Designing a minibinder against a Leptospira permease

The surface this binder covers, on a permease from Leptospira, has two neighboring parts. One is a patch of aromatic and small nonpolar side chains with an asparagine at its edge. The other is a leucine-bearing loop beside a helix rich in charged residues. The binder, a 90-residue minibinder, meets them mainly with three strands.

The target sequence, which may be one domain of the protein: MVANPKTSDTKDKSVSKDSKTKIQTSYAKNRKLKTSSVVTSSSAALPPIILKNHKGNWKPLELLWEESSGAVAPEFRYAKKYLLITDTKKIYLTRRVIKNGKLVLDETKEIQPKMYQKWMIALFEKGIHQLPMEEIPEEQVTGISYNFVTFRFSSTKSKFYYQLDEINQPNWEKKKEIIDYIERMKP

The starting binder: SEELRRELAAFLRRFRGYRLRVEKMRVFRAGDSYYFAMLVEVEDSSGRRRQAALQVRFRTLEEGRRQGREALRGNPAFLRAADRAFREVR

Backbone model:
Amino acid sequence: MVANPKTSDTKDKSVSKDSKTKIQTSYAKNRKLKTSSVVTSSSAALPPIILKNHKGNWKPLELLWEESSGAVAPEFRYAKKYLLITDTKKIYLTRRVIKNGKLVLDETKEIQPKMYQKWMIALFEKGIHQLPMEEIPEEQVTGISYNFVTFRFSSTKSKFYYQLDEINQPNWEKKKEIIDYIERMKP
Amino acid sequence: SEELRRELAAFLRRFRGYRLRVEKMRVFRAGDSYYFAMLVEVEDSSGRRRQAALQVRFRTLEEGRRQGREALRGNPAFLRAADRAFREVR
Repeated sequence: MVANPKTSDTKDKSVSKDSKTKIQTSYAKNRKLKTSSVVTSSSAALPPIILKNHKGNWKPLELLWEESSGAVAPEFRYAKKYLLITDTKKIYLTRRVIKNGKLVLDETKEIQPKMYQKWMIALFEKGIHQLPMEEIPEEQVTGISYNFVTFRFSSTKSKFYYQLDEINQPNWEKKKEIIDYIERMKP
Repeated sequence: SEELRRELAAFLRRFRGYRLRVEKMRVFRAGDSYYFAMLVEVEDSSGRRRQAALQVRFRTLEEGRRQGREALRGNPAFLRAADRAFREVR
């Protein structure tokens, strides 16, 4: 089960709609007082993320983050590619970085389950699963960077692209929080 | 054609509000054209540093030099790097 809808809902009750307008005032007030102590403290908007299926195997995940220079002469290239992927029993993070035209990092490491869980909880709290599926441009334009995040977790998918000057577009603050978090991921 | 001027101006406009540092800038010949290329460090208001690159084709050194000077007017560090790049064409 991915991040929760809101059911919250409710335990509810009801009550008051049985007649015109006045009888349920007191229990509605009581309900507000109680719920603020319980529901708000538990952050009922997002339930725990279930990362394994009933067989104890990791649910499939592919998280790809890429920023790259596009088609420029080799010595002007930059690229950063992080790929987090699950195999049935293991989790791997690949990080590849080209800076100033030179490969400066290229590694694949197994990730411990507790760290993977921490990362996935944080990514869902930042709403990575709620972003739309955007189309990444098919043709590379010389001098234009290609920056994107693709997220596939079980049956949930999202994909977005960005340019550094997209601060006025919808969702940029959420996108930036996600990108900044992914960049900090390391074994 | 004014493509180099337009692309340089658009780049500077796109990154207005960022702190920019030229890491590398070259003018080089490939085939029957010249190319202006640069790699720039871009720092946003939160201090995160990224790279941005630009490469633009142009036809003659005279036009490229004029377009570069026009687009980079007001940006002394970029202008100095461009003057050097046009002197050292390879």

All structures here, and all verdicts on whether an edit strengthens, weakens or maintains binding, are computed rather than measured. Each mutant is made from the best binder so far, the working design, and compared with it.

The first mutant, R48S, is predicted to improve binding. On the binder's third strand, R48 lies against target D180 and E183 and forms a salt bridge with E183, but it also sits near the target's positive R184. Serine keeps a link to E183 through a hydrogen bond, and probably helps by removing the repulsion. R48S is carried forward.

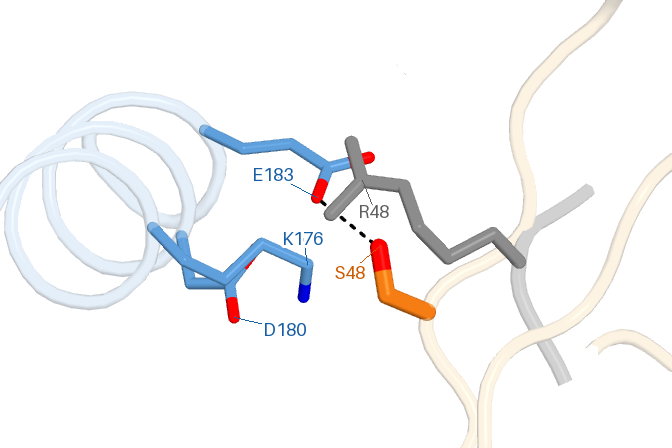
R48S beside target K176, D180 and E183, with the old side chain in gray, the new one in orange and target residues in blue. These views use one predicted model apiece and draw its polar contacts as dashes; the discussion ignores those that don't recur across predictions.

With E23V/D44L, predicted affinity increases. Binder position 23, on the first strand, only grazes target N100 before and after. On the second strand, D44 has a salt bridge to target K176 but lies near the negative target D180, whereas leucine rests against target L164. Binder S46 also gains a hydrogen bond to D180, while binder R50 comes near the like-charged target K80. Trading mixed electrostatics for a nonpolar contact may explain the gain, though neither edit is tested alone. Both join the working design.

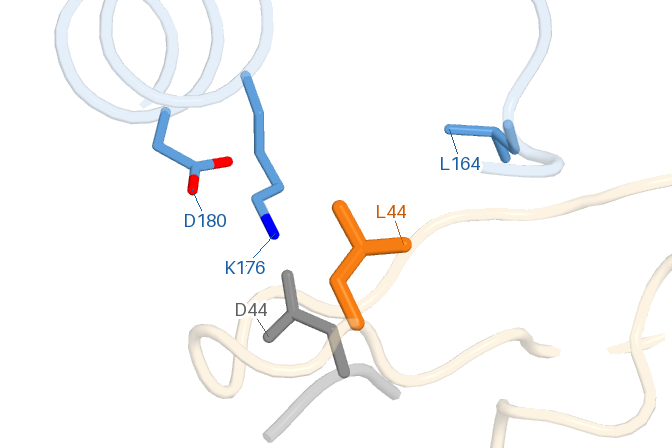
D44L with target L164, K176 and D180.

Y18F/Q51F is computed to be strongly unfavorable. In a binder loop, Y18 touches target L164 and hydrogen bonds to its backbone, while phenylalanine hardly reaches it. On the third strand, Q51 lies against target Y78 and hydrogen bonds to the side chain and backbone of target N100. F51 contacts target Y78 and K99 but cannot supply those bonds. Binder L39 and R50 also lose their packing against target F76 and E67, respectively. Either edit could be responsible, and neither is kept.

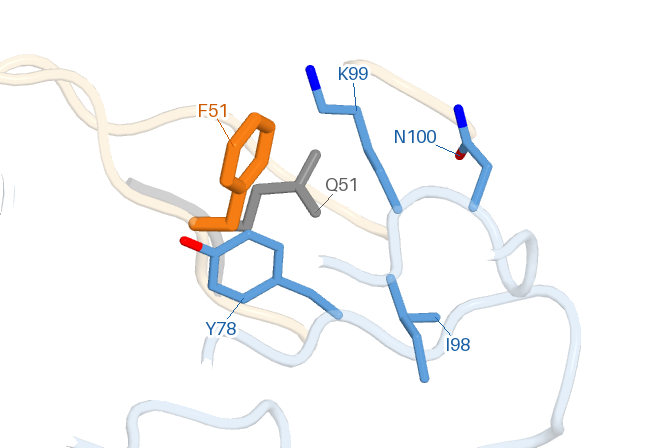
Q51F among target Y78, I98, K99 and N100.

R50V scores far below the working design. From the third strand, R50 lies against target L164 and forms salt bridges with target E67, D180 and E183. A long, positive side chain suits this acidic cluster, and valine has neither the reach nor the charge. That loss likely explains why the mutant cannot be placed reliably on the target.

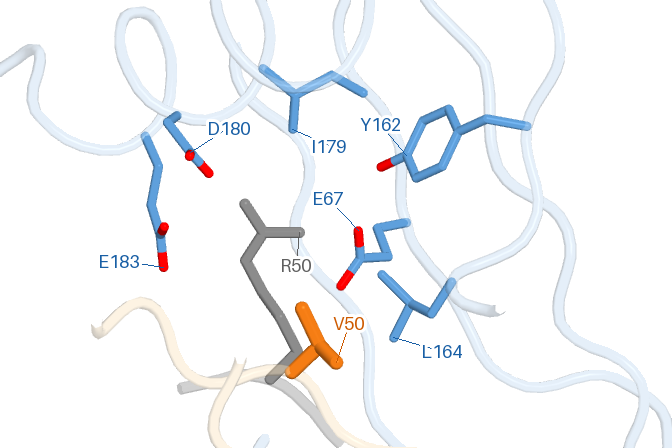
R50V laid onto the earlier pose, near target E67, L164, D180 and E183.

Predicted affinity decreases sharply with A53G. The methyl group of A53, on the third strand, sits against the ring of target Y78, and the glycine mutant has no dependable binding arrangement. Glycine removes that contact and may also loosen the strand, since it makes the backbone more flexible.

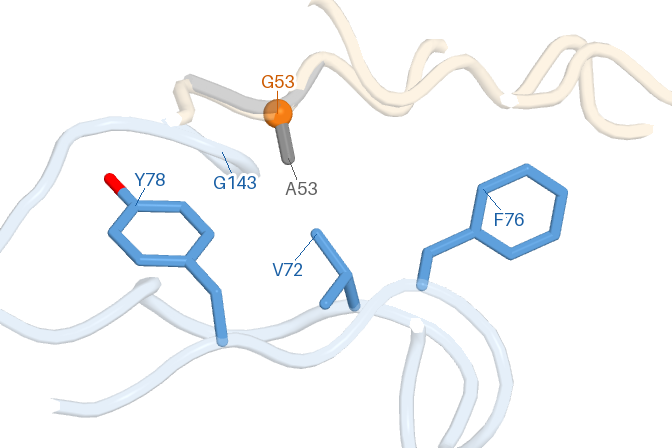
A53G superimposed on the earlier pose, with target V72, F76 and Y78.

R49H leaves predicted binding about the same. Although it is on the third strand, R49 only brushes target K80 and E183, and histidine is similarly marginal near target K99 and E183. Neighboring side chains in a strand point opposite ways, which may be why this position matters less than binder position 50. The working design keeps arginine.

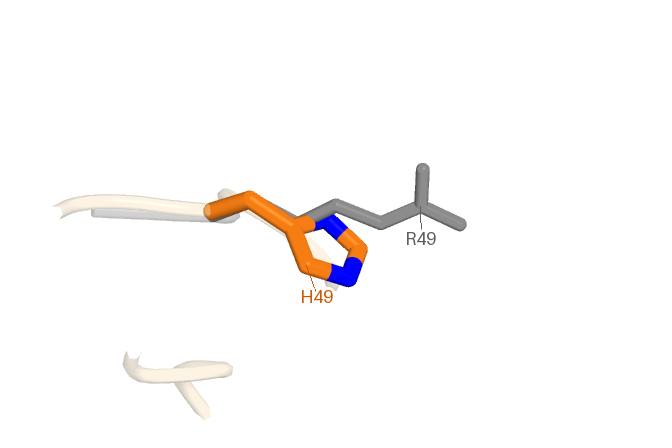
R49H, with no target residue close enough to be drawn.

The predicted effect of Q55F is strongly negative. Farther along the third strand, Q55 rests on target V72 and hydrogen bonds to the backbone of target A73. Phenylalanine is bulkier and has no amide to make that bond, which may be why no convincing complex emerges.

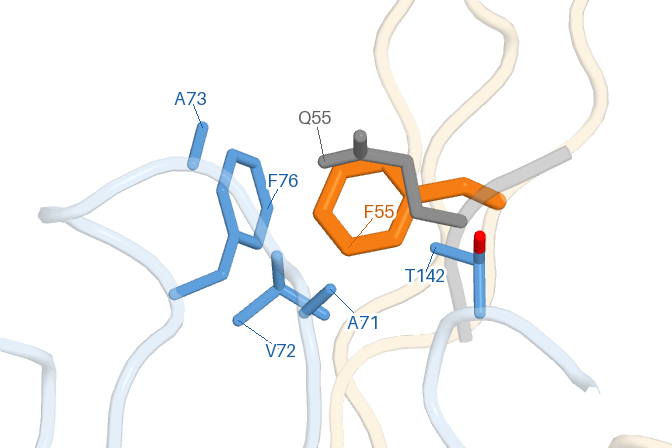
Q55F laid onto the earlier pose, near target V72, A73 and F76.

M38R is predicted to impair binding severely. Both methionine and arginine at this second-strand position make only glancing contact with target F76, yet the binder shifts and its L39 loses contact with target N100. The edited residue's own contacts do not explain the result, though the new charge might disturb the binder's fold.

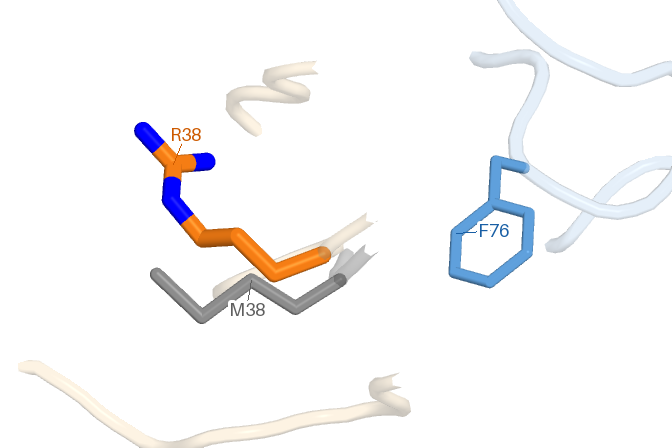
M38R beside target F76.

Q51M brings a large decrease in predicted affinity. Methionine still lies against target Y78, and a backbone hydrogen bond to that residue appears, but the bonds to target N100 are gone. The binder moves, and its L39 and R50 again lose their packing on target F76 and E67. This single edit suggests that nonpolar contact cannot replace the glutamine's amide.

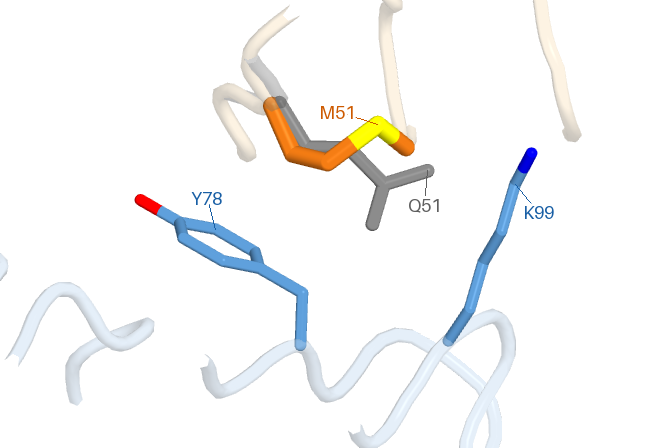
Q51M with target Y78 and K99, the old binder laid onto the new pose.

R14N is computed to be roughly neutral. In the binder's first helix, R14 touches target D165, and asparagine keeps that contact while adding a hydrogen bond. The binder also shifts, losing the packing of its L44 on target L164 and its R50 on target E183, along with the bond from its S46 to target D180. Gains and losses may cancel, and the edit is not kept.

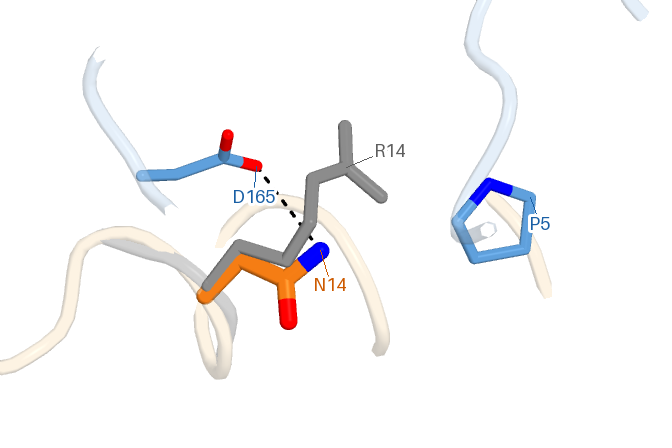
R14N with target P5 and D165, the old binder laid onto the new pose.

Y18P scores above the working design. The binder loop gives up tyrosine's packing and hydrogen bond with target L164, and proline settles against target D165. Binder V42 now reaches L164, binder L44 touches target E166, and binder S45 gains a backbone hydrogen bond to E166, although binder R50 stops packing on target E183. The compact, rigid proline may let this side of the binder fit the target loop more closely. Y18P is carried forward.

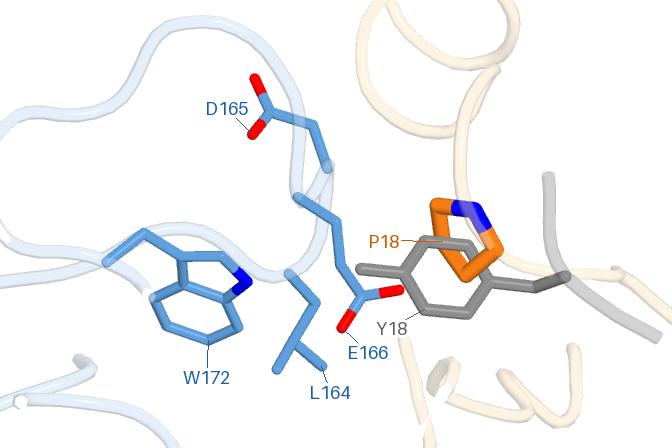
Y18P with target L164, D165, E166 and W172.

For L39V, the predicted effect is large and negative. L39, on the second strand, spans target F76 and N100, while the shorter valine reaches only F76. Binder Q51 also loses a hydrogen bond to N100, and binder V42 parts from target L164. Leucine's extra length seems to support contacts beyond its own.

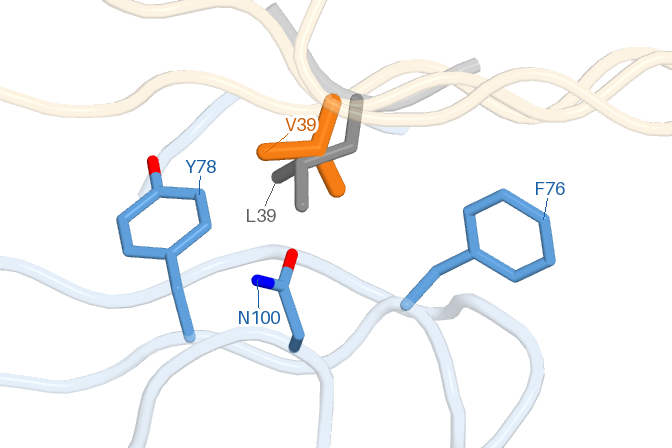
L39V with target F76, Y78 and N100.

Q55F, now made in the working design containing P18, is again computed to be highly unfavorable. Glutamine still contacts target V72 and the backbone of target A73, and the mutant again has no trustworthy placement. The new contacts around the target loop apparently cannot compensate.

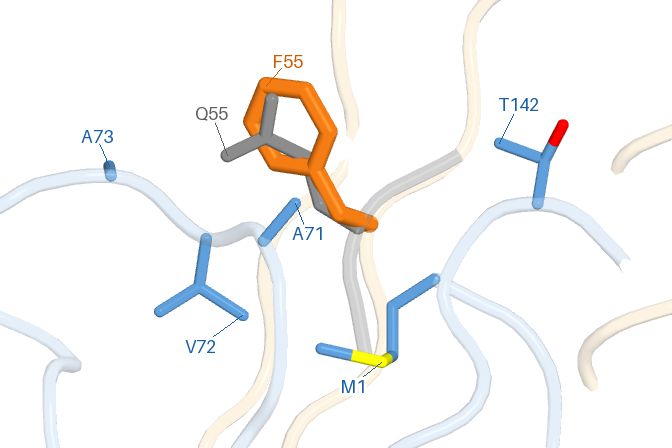
Q55F with target A71, V72, A73 and T142.

R50Y is predicted to impair binding greatly. Arginine's salt bridges to target E67, D180 and E183 are impossible for tyrosine, and the modelled complex becomes uncertain. Since a large neutral residue fares badly here, as the small valine does, positive charge on a flexible side chain is probably what counts.

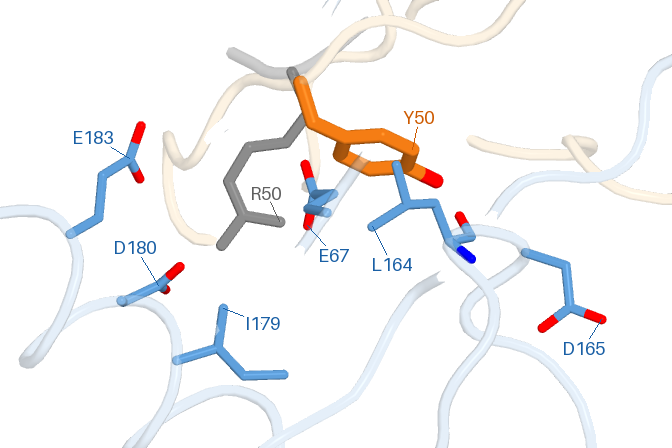
R50Y superimposed on the earlier pose, near target E67, L164, D180 and E183.

A37Y/R50Q scores far below the working design. On the second strand, A37 sits against target F76, where tyrosine may be too large. Glutamine at binder position 50 can form hydrogen bonds but offers the acidic cluster no charge. With no reliable structure for this mutant, the loss fits the other R50 edits but says little about A37Y alone.

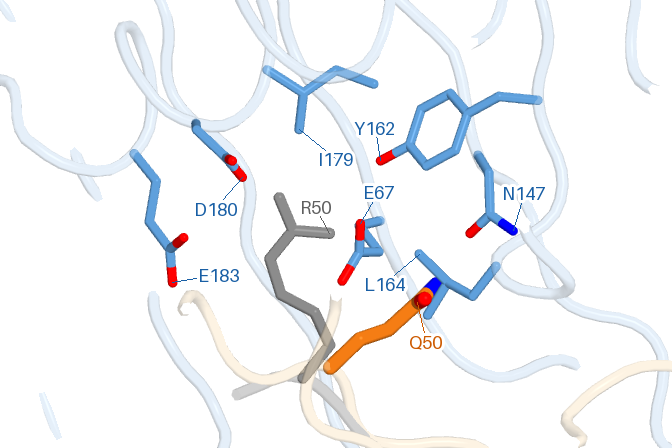
R50Q laid onto the earlier pose, with target E67, L164, D180 and E183.

With A52F/Q55R, predicted affinity decreases steeply. Both edits are on the third strand, where A52 scarcely meets target Y78 and Q55 engages target V72 and A73. The mutant's position on the target is unresolved. Arginine can donate hydrogen bonds but may be too long to reproduce glutamine's, and the added bulk of F52 could also be to blame.

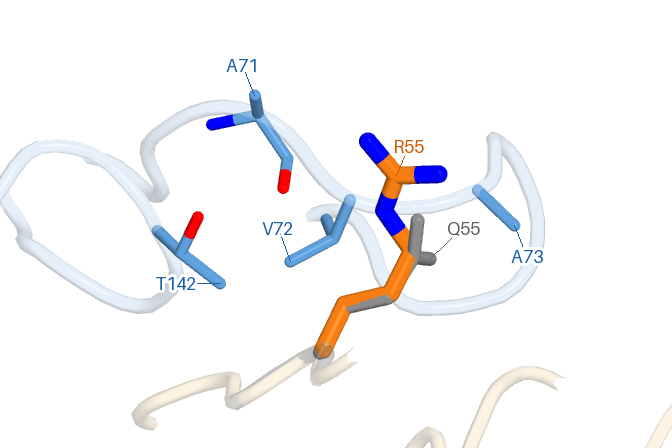
Q55R superimposed on the earlier pose, near target A71, V72, A73 and T142.

L44I/Q55Y has a strongly negative predicted effect. Isoleucine on the second strand keeps contact with target L164 but loses target E166. Tyrosine on the third keeps target V72 but loses the hydrogen bond to target A73. The binder shifts, bringing its R14 against target D165 and breaking the bonds from its S45 to target E166 and K176. The outcome agrees with the other Q55 edits, although L44I may contribute.

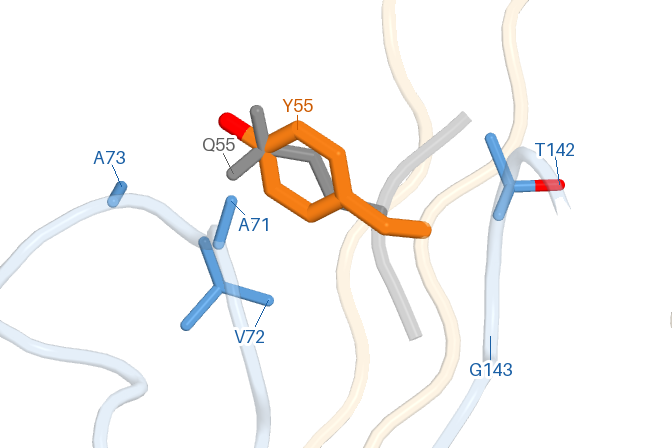
Q55Y with target V72, A73, T142 and G143.

The best design overall is Y18P/E23V/D44L/R48S. Its predicted binding is far better than that of the starting binder, and its interface is modelled with confidence.

Its sequence: SEELRRELAAFLRRFRGPRLRVVKMRVFRAGDSYYFAMLVEVELSSGSRRQAALQVRFRTLEEGRRQGREALRGNPAFLRAADRAFREVR

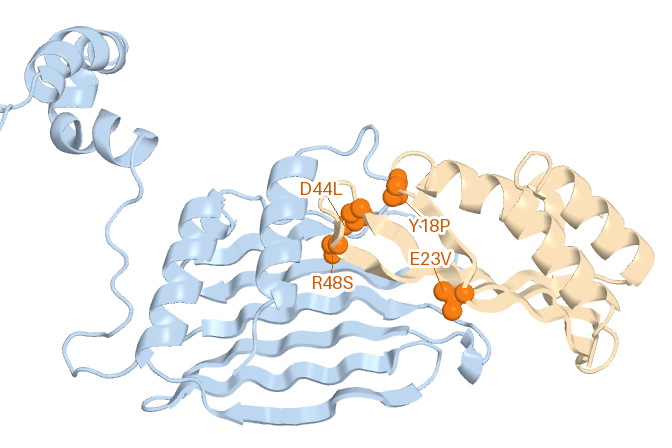
The whole final complex, with the target in pale blue, the binder in pale orange and the side chains that differ from the start as orange spheres.

Against this target, the predictions favor an interface carried largely by the binder's third strand. They call for arginine at position 50 to meet target E67, D180 and E183, glutamine at 51 to bond with target N100, alanine at 53 against target Y78, and glutamine at 55 to bond with the backbone of target A73. On the second strand, leucine at 39 has the length to reach both target F76 and N100.

Around that core, they favor a small polar residue at binder position 48, near target E183 and R184, and proline at 18 beside the target loop. Leucine at 44 appears to suit target L164, though its gain is seen only together with valine at 23. Binder positions 14 and 49 tolerate the one substitution tried at each. The edits predicted to be worth avoiding are those that remove the charge at 50, trade the amides at 51 or 55 for nonpolar bulk, shorten the side chains at 39 or 53, or put arginine at 38.